Biochemist: The target is an ImmA/IrrE family metallo-endopeptidase from Bacillus, possibly just one domain: MIFLIMGDITETVSKLKSRFKSTDPFFIANKLGIITIHEDLGNTLGYYSKHFRTKFIHINEKVSEKSSFFVCAHELGHIPFHKLKYF

The starting design is a 72-residue minibinder: MTELEKLLEKAQTLSDEAVRSDSAIDFPALERIVEEVKKVVETSGEEEAVSEEDKENFVGNIFAALFGKDNQ

Predicted structure:
């Protein structure tokens, strides 16, 4: 059930921050082997893609640096929770 | 539009407004929406009417809000 409680998501985020000793979603993505790409995406803020065995997070280059952290973290949330739990 | 769909739209609006205004998301407002979503899911079958994309966006926005909470 993907609408499970705020507590489960909080725990997952906390474990990621603790494991990688960082609150920076770009740093964590890099440690997970996810490539981040800044490019012109028009009206789209960001998206997640997978090509072969490599995962990519695409961030619209027009988003401010501050907001890009939110967008990157949002795309990290598209990784299945069970896979995030392995980290 | 179902009550669940309205709640998910409200949560998406909070996230969109935070990005548009380059500001922190209103976390207390998001928490209230999450609690209402939980109640609706527990008391109705509306979850089946919501697309997987909308469910993933909701989870992603909560995930992002929690990442940013440490900057408070």
């Amino acid at each position: 059930m993907i609408f499970l409680i705020m507590g489960d998501i909080t725990e997952t985020v906390s474990k990621l921050k603790s494991r990688f000793k960082s609150t920076d979603p770009f740093f964590i993505a890099n440690k997970l082997g996810i490539i981040t790409i800044h490019e012109d995406l028009g009206n789209t803020l960001g998206y997640y893609s997978k090509h072969f065995r490599t995962k990519f997070i695409h961030i619209n280059e027009k988003v401010s640096e501050k907001s890009s952290f939110f967008v990157c973290a949002h795309e990290l949330g598209h990784i299945p929770f069970h896979k995030l739990k392995y980290f | 539009m179902t009550e669940l769909e309205k709640l998910l739209e409200k949560a998406q609006t909070l996230s969109d407004e935070a990005v548009r205004s380059d500001s922190a998301i209103d976390f207390p407002a998001l928490e209230r929406i999450v609690e209402e979503v939980k109640k609706v899911v527990e008391t109705s079958g509306e979850e089946e009417a919501v697309s997987e994309e909308d469910k993933e966006n909701f989870v992603g926005n909560i995930f992002a809000a929690l990442f940013g909470k440490d900057n408070q």

Where do they meet?

Structural biologist: On a largely hydrophobic, helical surface of the target. Phe3, Met6, Ile9 and Val13 line one side, with Phe70, Ala73, His74 and Gly77 on the other, and the binder's third helix lies between them. All structures and binding effects here are computed, not measured, and may be mistaken.

Biochemist: In that helix, Ile62 touches target Met6 and Ile9, while Phe67 touches target Val13, Leu16, Lys17, Ile28, Ala73 and Leu76. Tell me if I62Y+F67L compromises binding.

Structural biologist: It doesn't; predicted binding strengthens, and both substitutions carry forward. Tyr62 keeps the same partners. Leu67 trades target Leu16, Ala73, Leu76 and a backbone hydrogen bond to Lys17 for Thr23 and Pro25. Leucine may fit more comfortably, but either substitution could be responsible.

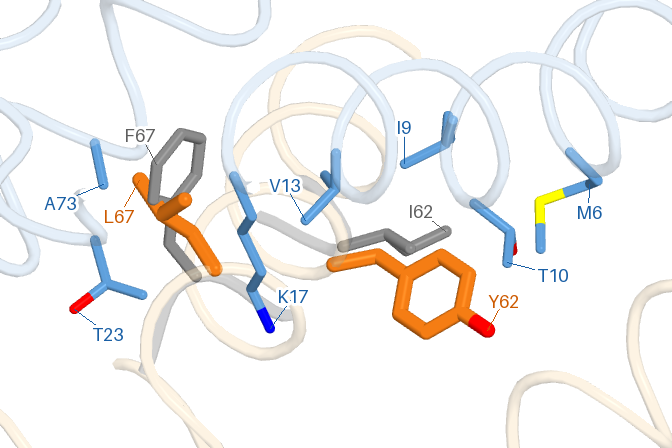
F67L and I62Y, with old side chains gray and new ones orange, near target residues in blue, including Met6, Ile9, Val13 and Thr23. Each close-up shows one of several predicted models, with close polar atoms joined by dashes; some don't hold up in repeat predictions, and the text doesn't count them.

Biochemist: Binder Ser15, in the first helix, touches target Phe70; Gly68, in the third, has no lasting partner. True or false: relative to the best design so far, S15A+G68L would favor binding.

Structural biologist: True, as modelled, so both are kept. Ala15 still meets Phe70, and Leu68 reaches target Pro25, Phe69, Phe70 and Ala73. Covering that hydrophobic patch probably helps, though both substitutions could also stabilize their helices.

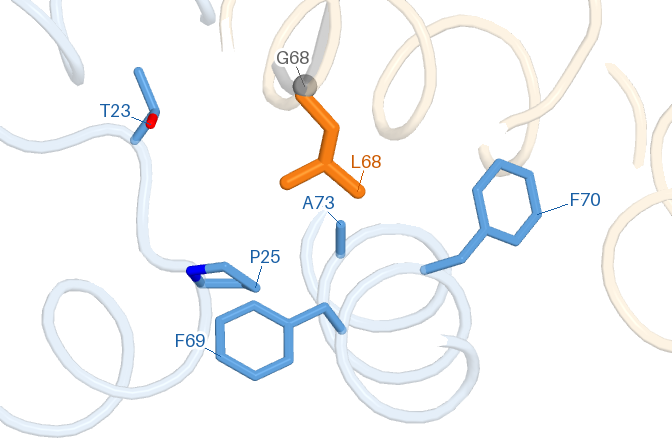
G68L beside target Pro25, Phe69, Phe70 and Ala73.

Biochemist: Binder Val41, in the second helix, rests on target Phe3, and Val59, in the third, on target Ile5 and Ile9. Would dropping V41A+V59I mean missing a better binder?

Structural biologist: No, predicted binding is about the same, so neither is kept. Ala41 only grazes Phe3, suggesting that contact matters little, and Ile59 keeps valine's partners.

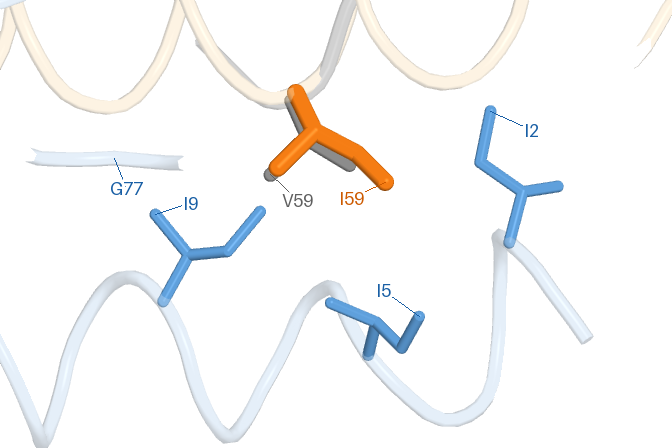
V59I near target Ile2, Ile5, Ile9 and Gly77.

Biochemist: Binder Glu42 brushes target Phe3, and Asn71, in the binder's tail, hydrogen-bonds to target Thr23. Does E42M+N71R reduce affinity?

Structural biologist: No, computed affinity stays about level. Met42 has no stable contact. Arg71 keeps the bond and lies against target Thr23, Asp24 and Phe69, perhaps too exposed to add much.

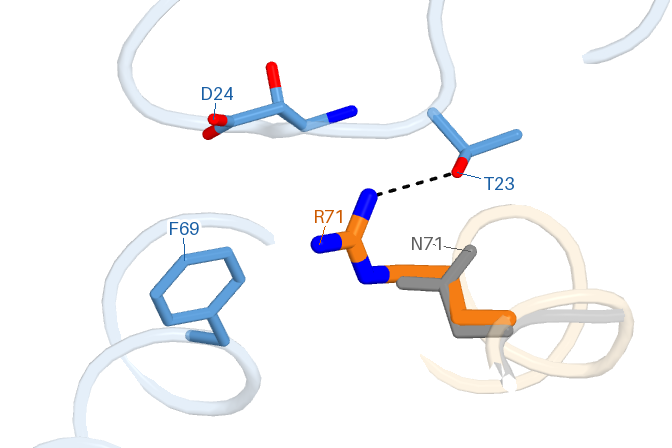
N71R beside target Thr23, Asp24 and Phe69.

Biochemist: In the binder's loops, Ile25 touches target Phe70, while Glu47 nestles against target Met1 and Ile2 and hydrogen-bonds to their backbone. With I25Y+E47L, would the binder hold on more firmly?

Structural biologist: No, less firmly, by prediction. Tyr25 still meets Phe70, but Leu47 lets go of the target's N-terminus. Leucine's side chain cannot hydrogen-bond, a plausible cause, although the bulkier tyrosine may contribute.

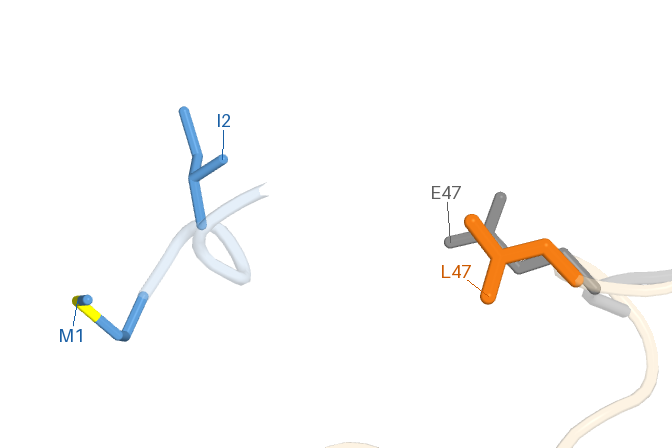
E47L with target Met1 and Ile2.

Biochemist: Binder Ala24, in a loop, grazes target Lys66. Binder Leu66 touches target Val13 and makes a backbone hydrogen bond to Lys17. Is the A24S+L66F mutant worth pursuing?

Structural biologist: Not for binding, which is predicted to be essentially unchanged. Ser24 hydrogen-bonds to target Lys66, while Phe66 adds target Thr10 but loses the Lys17 bond. Gains and losses may cancel.

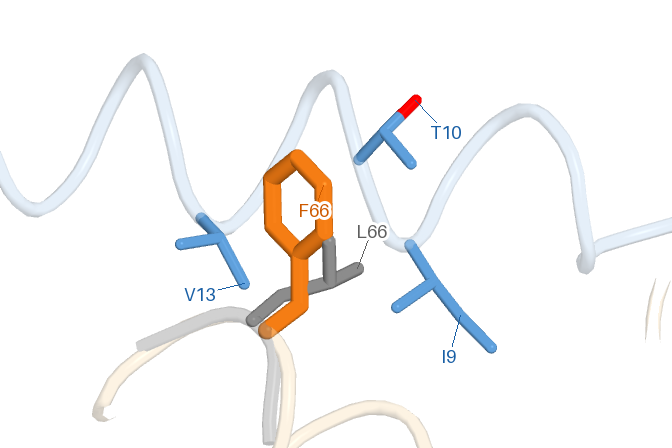
L66F near target Ile9, Thr10 and Val13.

Biochemist: Binder Tyr62 now touches just target Ile9, and Phe63 sits among target Ile9, Val13, Leu16, Leu76, Gly77 and Phe81. Tell me if Y62L+F63M compromises binding.

Structural biologist: Yes, predicted binding is compromised. Leu62 retains Ile9, but Met63 loses Ile9, Leu16 and Leu76. A flexible chain probably fills this pocket less well than a ring, though the two substitutions aren't separated.

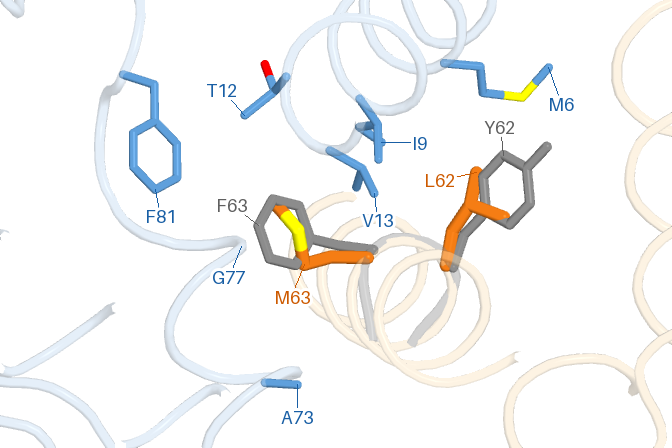
F63M and Y62L among target Ile9, Val13, Gly77 and Phe81.

Biochemist: Binder Ser21, in the first helix, has no regular partner, and Val59 touches target Ile5 and Ile9. True or false: S21N+V59I would favor binding.

Structural biologist: False; binding is expected to be unaffected. Asn21 makes no lasting contact either, and isoleucine's extra carbon again finds no new partner.

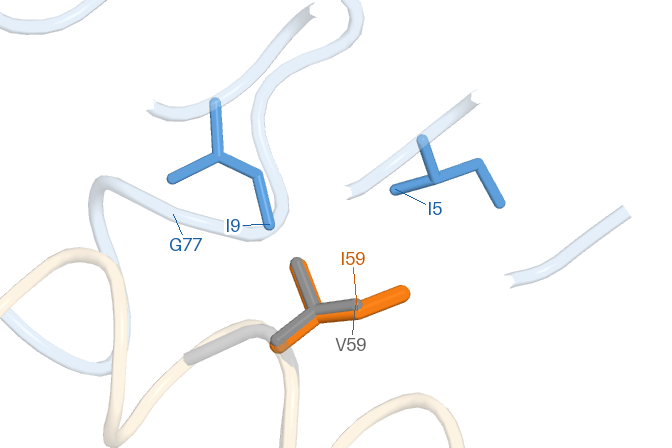
V59I beside target Ile5, Ile9 and Gly77.

Biochemist: Binder Phe58 leans on target Met6, and Phe63 occupies its pocket. I'm tempted to drop F58I+F63W. Would I miss a better binder?

Structural biologist: No, drop it; modelled binding declines. Ile58 keeps Met6, and Trp63 stays in the pocket, exchanging target Phe81 for Ala73. The contacts don't clearly explain the decline; tryptophan may be too bulky, or isoleucine may cover Met6 less well.

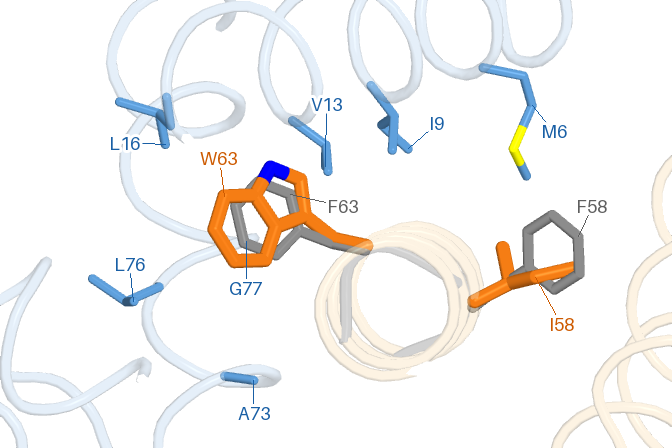
F63W and F58I near target Met6, Ile9, Leu16 and Ala73.

Biochemist: Binder Leu66 meets target Val13 and Lys17, and binder Lys69 just brushes that lysine. Does L66F+K69A reduce affinity?

Structural biologist: Yes, it reduces predicted affinity. Phe66 again gains target Thr10 and loses the backbone bond, while Ala69 has no steady partner. L66F was tolerated alongside A24S, so either losing Lys69 hurts or Ser24 was compensating. The contacts don't settle it.

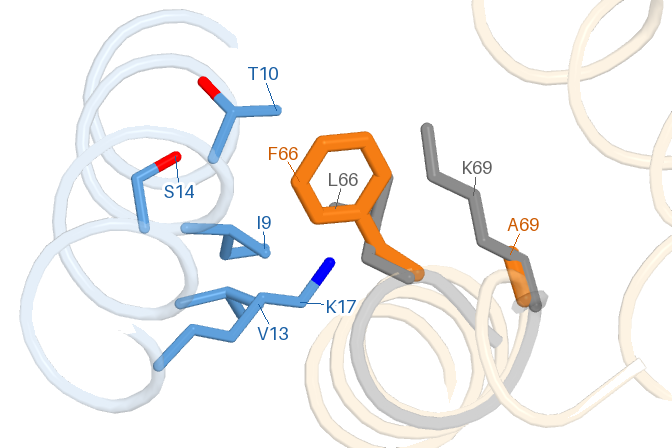
L66F and K69A near target Thr10, Val13 and Lys17.

Biochemist: Binder Leu68 covers target Pro25, Phe69, Phe70 and Ala73, and Asn71 bonds to target Thr23. Would L68N+N71Q give a firmer hold?

Structural biologist: No, a looser one is predicted. Asn68 only skims the patch, and Gln71 loses the hydrogen bond. A polar amide probably suits that greasy surface poorly, though both losses could count.

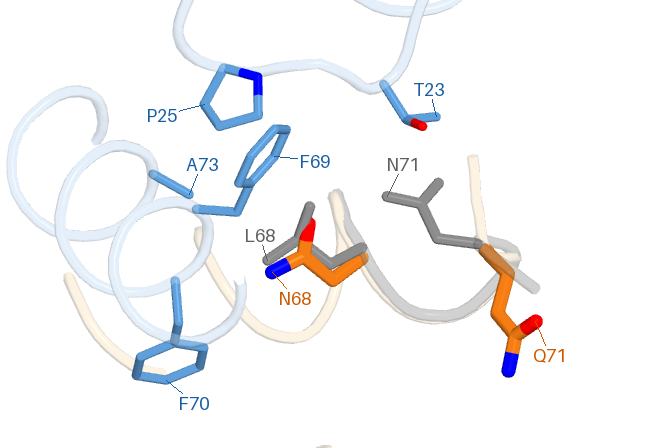
L68N and N71Q beside target Thr23, Pro25, Phe69 and Phe70.

Biochemist: Binder Glu47 holds the target's N-terminus, and Gly60 lightly touches target Ala73, His74 and His78. Is E47V+G60I worth pursuing?

Structural biologist: No, it is predicted to bind far worse. Val47 loses the terminal contacts. Ile60 presses on target His74, Gly77, His78 and Phe81, but binder Asn61 loses target Phe70 and its backbone bond to His74. Despite the added contacts, bulk here may wedge the helices apart, compounding the loss at 47.

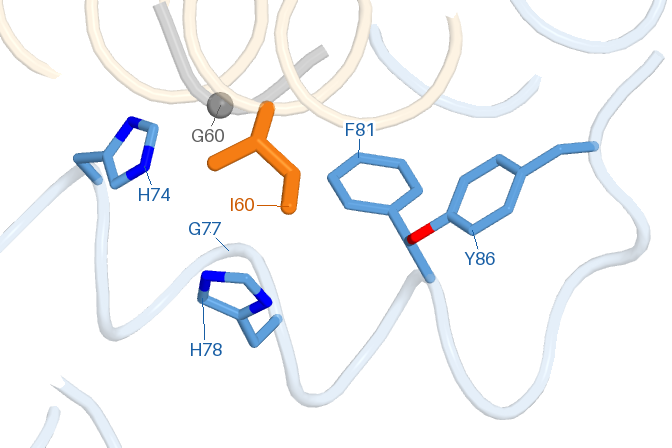
G60I facing target His74, Gly77, His78 and Phe81.

Biochemist: Binder Ala24 grazes target Lys66, and Asn71 bonds to target Thr23. Tell me if A24P+N71R compromises binding.

Structural biologist: No, modelled binding is intact, though no better. Pro24 remains marginal to the interface, and Arg71 again adds target Asp24 and Phe69 without evident benefit.

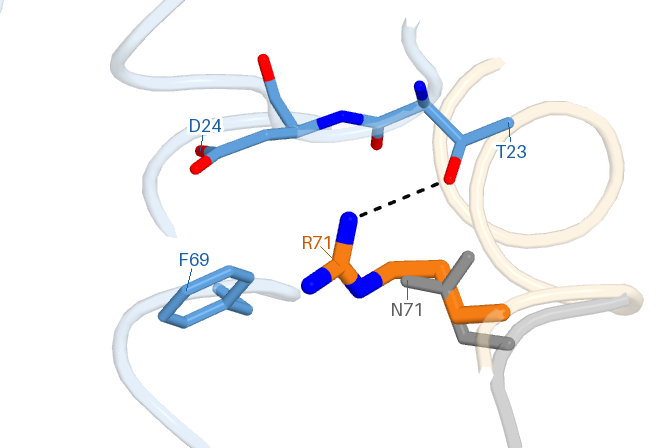
N71R with target Thr23, Asp24 and Phe69.

Biochemist: Binder Lys38, in the second helix, lies across target Phe3 and Met6, and Phe63 is in its pocket. True or false: K38L+F63Y would favor binding.

Structural biologist: False; it is expected to disfavor binding. Leu38 loses Phe3, and Tyr63 loses target Leu16 and Phe81. A hydroxyl may be unwelcome in that nonpolar pocket, although K38L could share the blame.

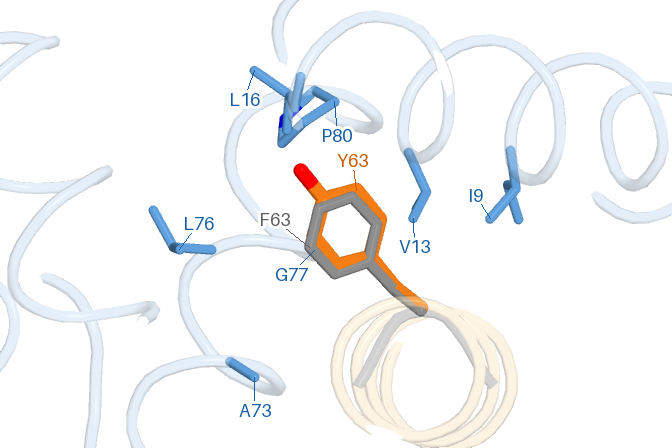
F63Y among target Ile9, Val13, Leu16 and Leu76.

Biochemist: Binder Val59 touches target Ile5 and Ile9, one turn from the pocket-filling Phe63. Would skipping V59S+F63V mean missing a better binder?

Structural biologist: No, skip it; predicted binding falls. Ser59 scarcely reaches Ile9, and Val63 loses target Ile9, Leu16 and Leu76. Both probably leave hydrophobic surface poorly covered.

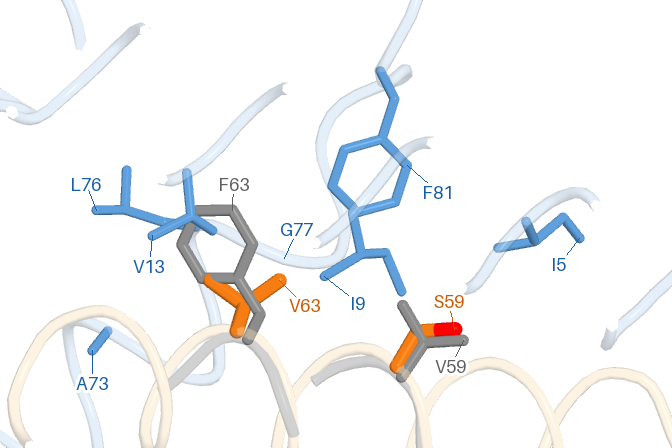
F63V and V59S near target Ile5, Ile9, Val13 and Phe81.

Biochemist: Binder Ala64 sits against target Phe70, Ala73 and His74, next to the patch under binder Leu68. Does A64V+L68V reduce affinity?

Structural biologist: Yes, computed affinity drops. Val64 keeps alanine's partners, but Val68 no longer holds the patch. Valine is probably too short there, and two beta-branched residues may also strain the helix.

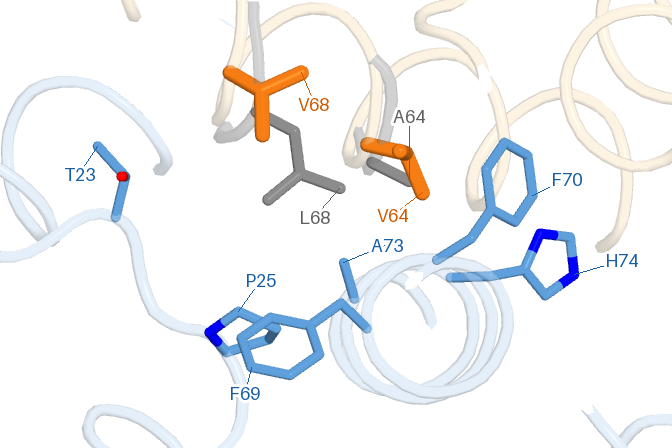
A64V and L68V near target Pro25, Phe70, Ala73 and His74.

Biochemist: Binder Ala18, in the first helix, brushes target Ser67, while Phe63 reaches in to target Leu16 and Leu76. With A18F+F63S, would the binder hold on more firmly?

Structural biologist: No, less firmly in the prediction. Phe18 gains target Phe70, but Ser63 makes only glancing contact with the pocket. The new packing apparently cannot make up for the vacancy.

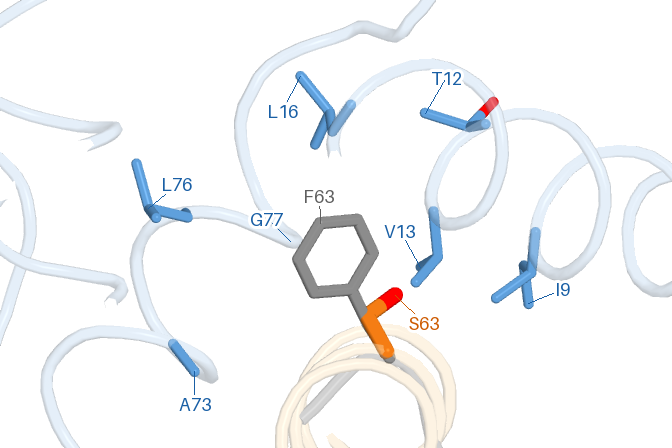
F63S with target Ile9, Val13, Leu16 and Gly77.

Biochemist: Which design is best overall?

Structural biologist: The one carrying S15A+I62Y+F67L+G68L. It is predicted to bind far better than the starting design, with a confidently modelled interface: MTELEKLLEKAQTLADEAVRSDSAIDFPALERIVEEVKKVVETSGEEEAVSEEDKENFVGNYFAALLLKDNQ

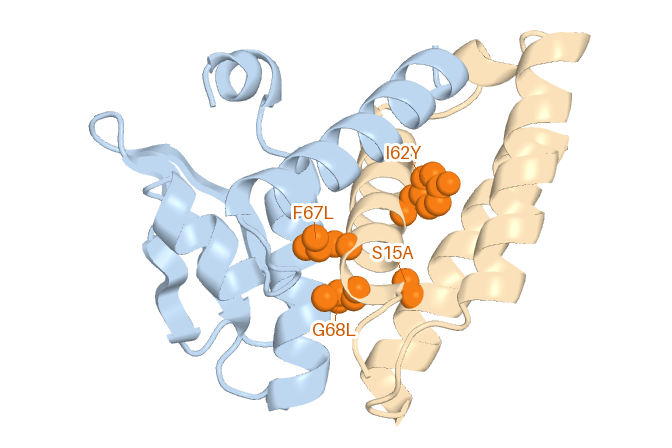
The final complex, with the target pale blue, the binder pale orange and side chains that differ from the start as orange spheres.

Biochemist: So what does this target want from a binder?

Structural biologist: The predictions favor a helix whose hydrophobic side chains match the space available. Binder Phe63 fills the pocket around target Val13, Leu16 and Leu76; every mutant replacing it fares worse, whether with methionine, tryptophan, tyrosine, valine or serine. Binder position 68 seems to need leucine's reach toward target Pro25, Phe69 and Phe70. Tyr62, Leu67 and Ala15 belong to the favored binder too, though substitutions come in pairs, so individual credit is an inference.

The predictions also favor keeping binder Gly60 and Ala64 small where the helices approach closely, and retaining Glu47 to hydrogen-bond with the target's N-terminus. The best design preserves other polar links as well: Asp22 to target Ser64 and Ser67, Asn61 to target His74, and Asp70 to target Lys17. They argue against bulk at binder position 60, short or polar residues at 63 and 68, and nonpolar ones at 47. Extra contacts at the rim, from binder positions 24 or 71, bring no predicted gain.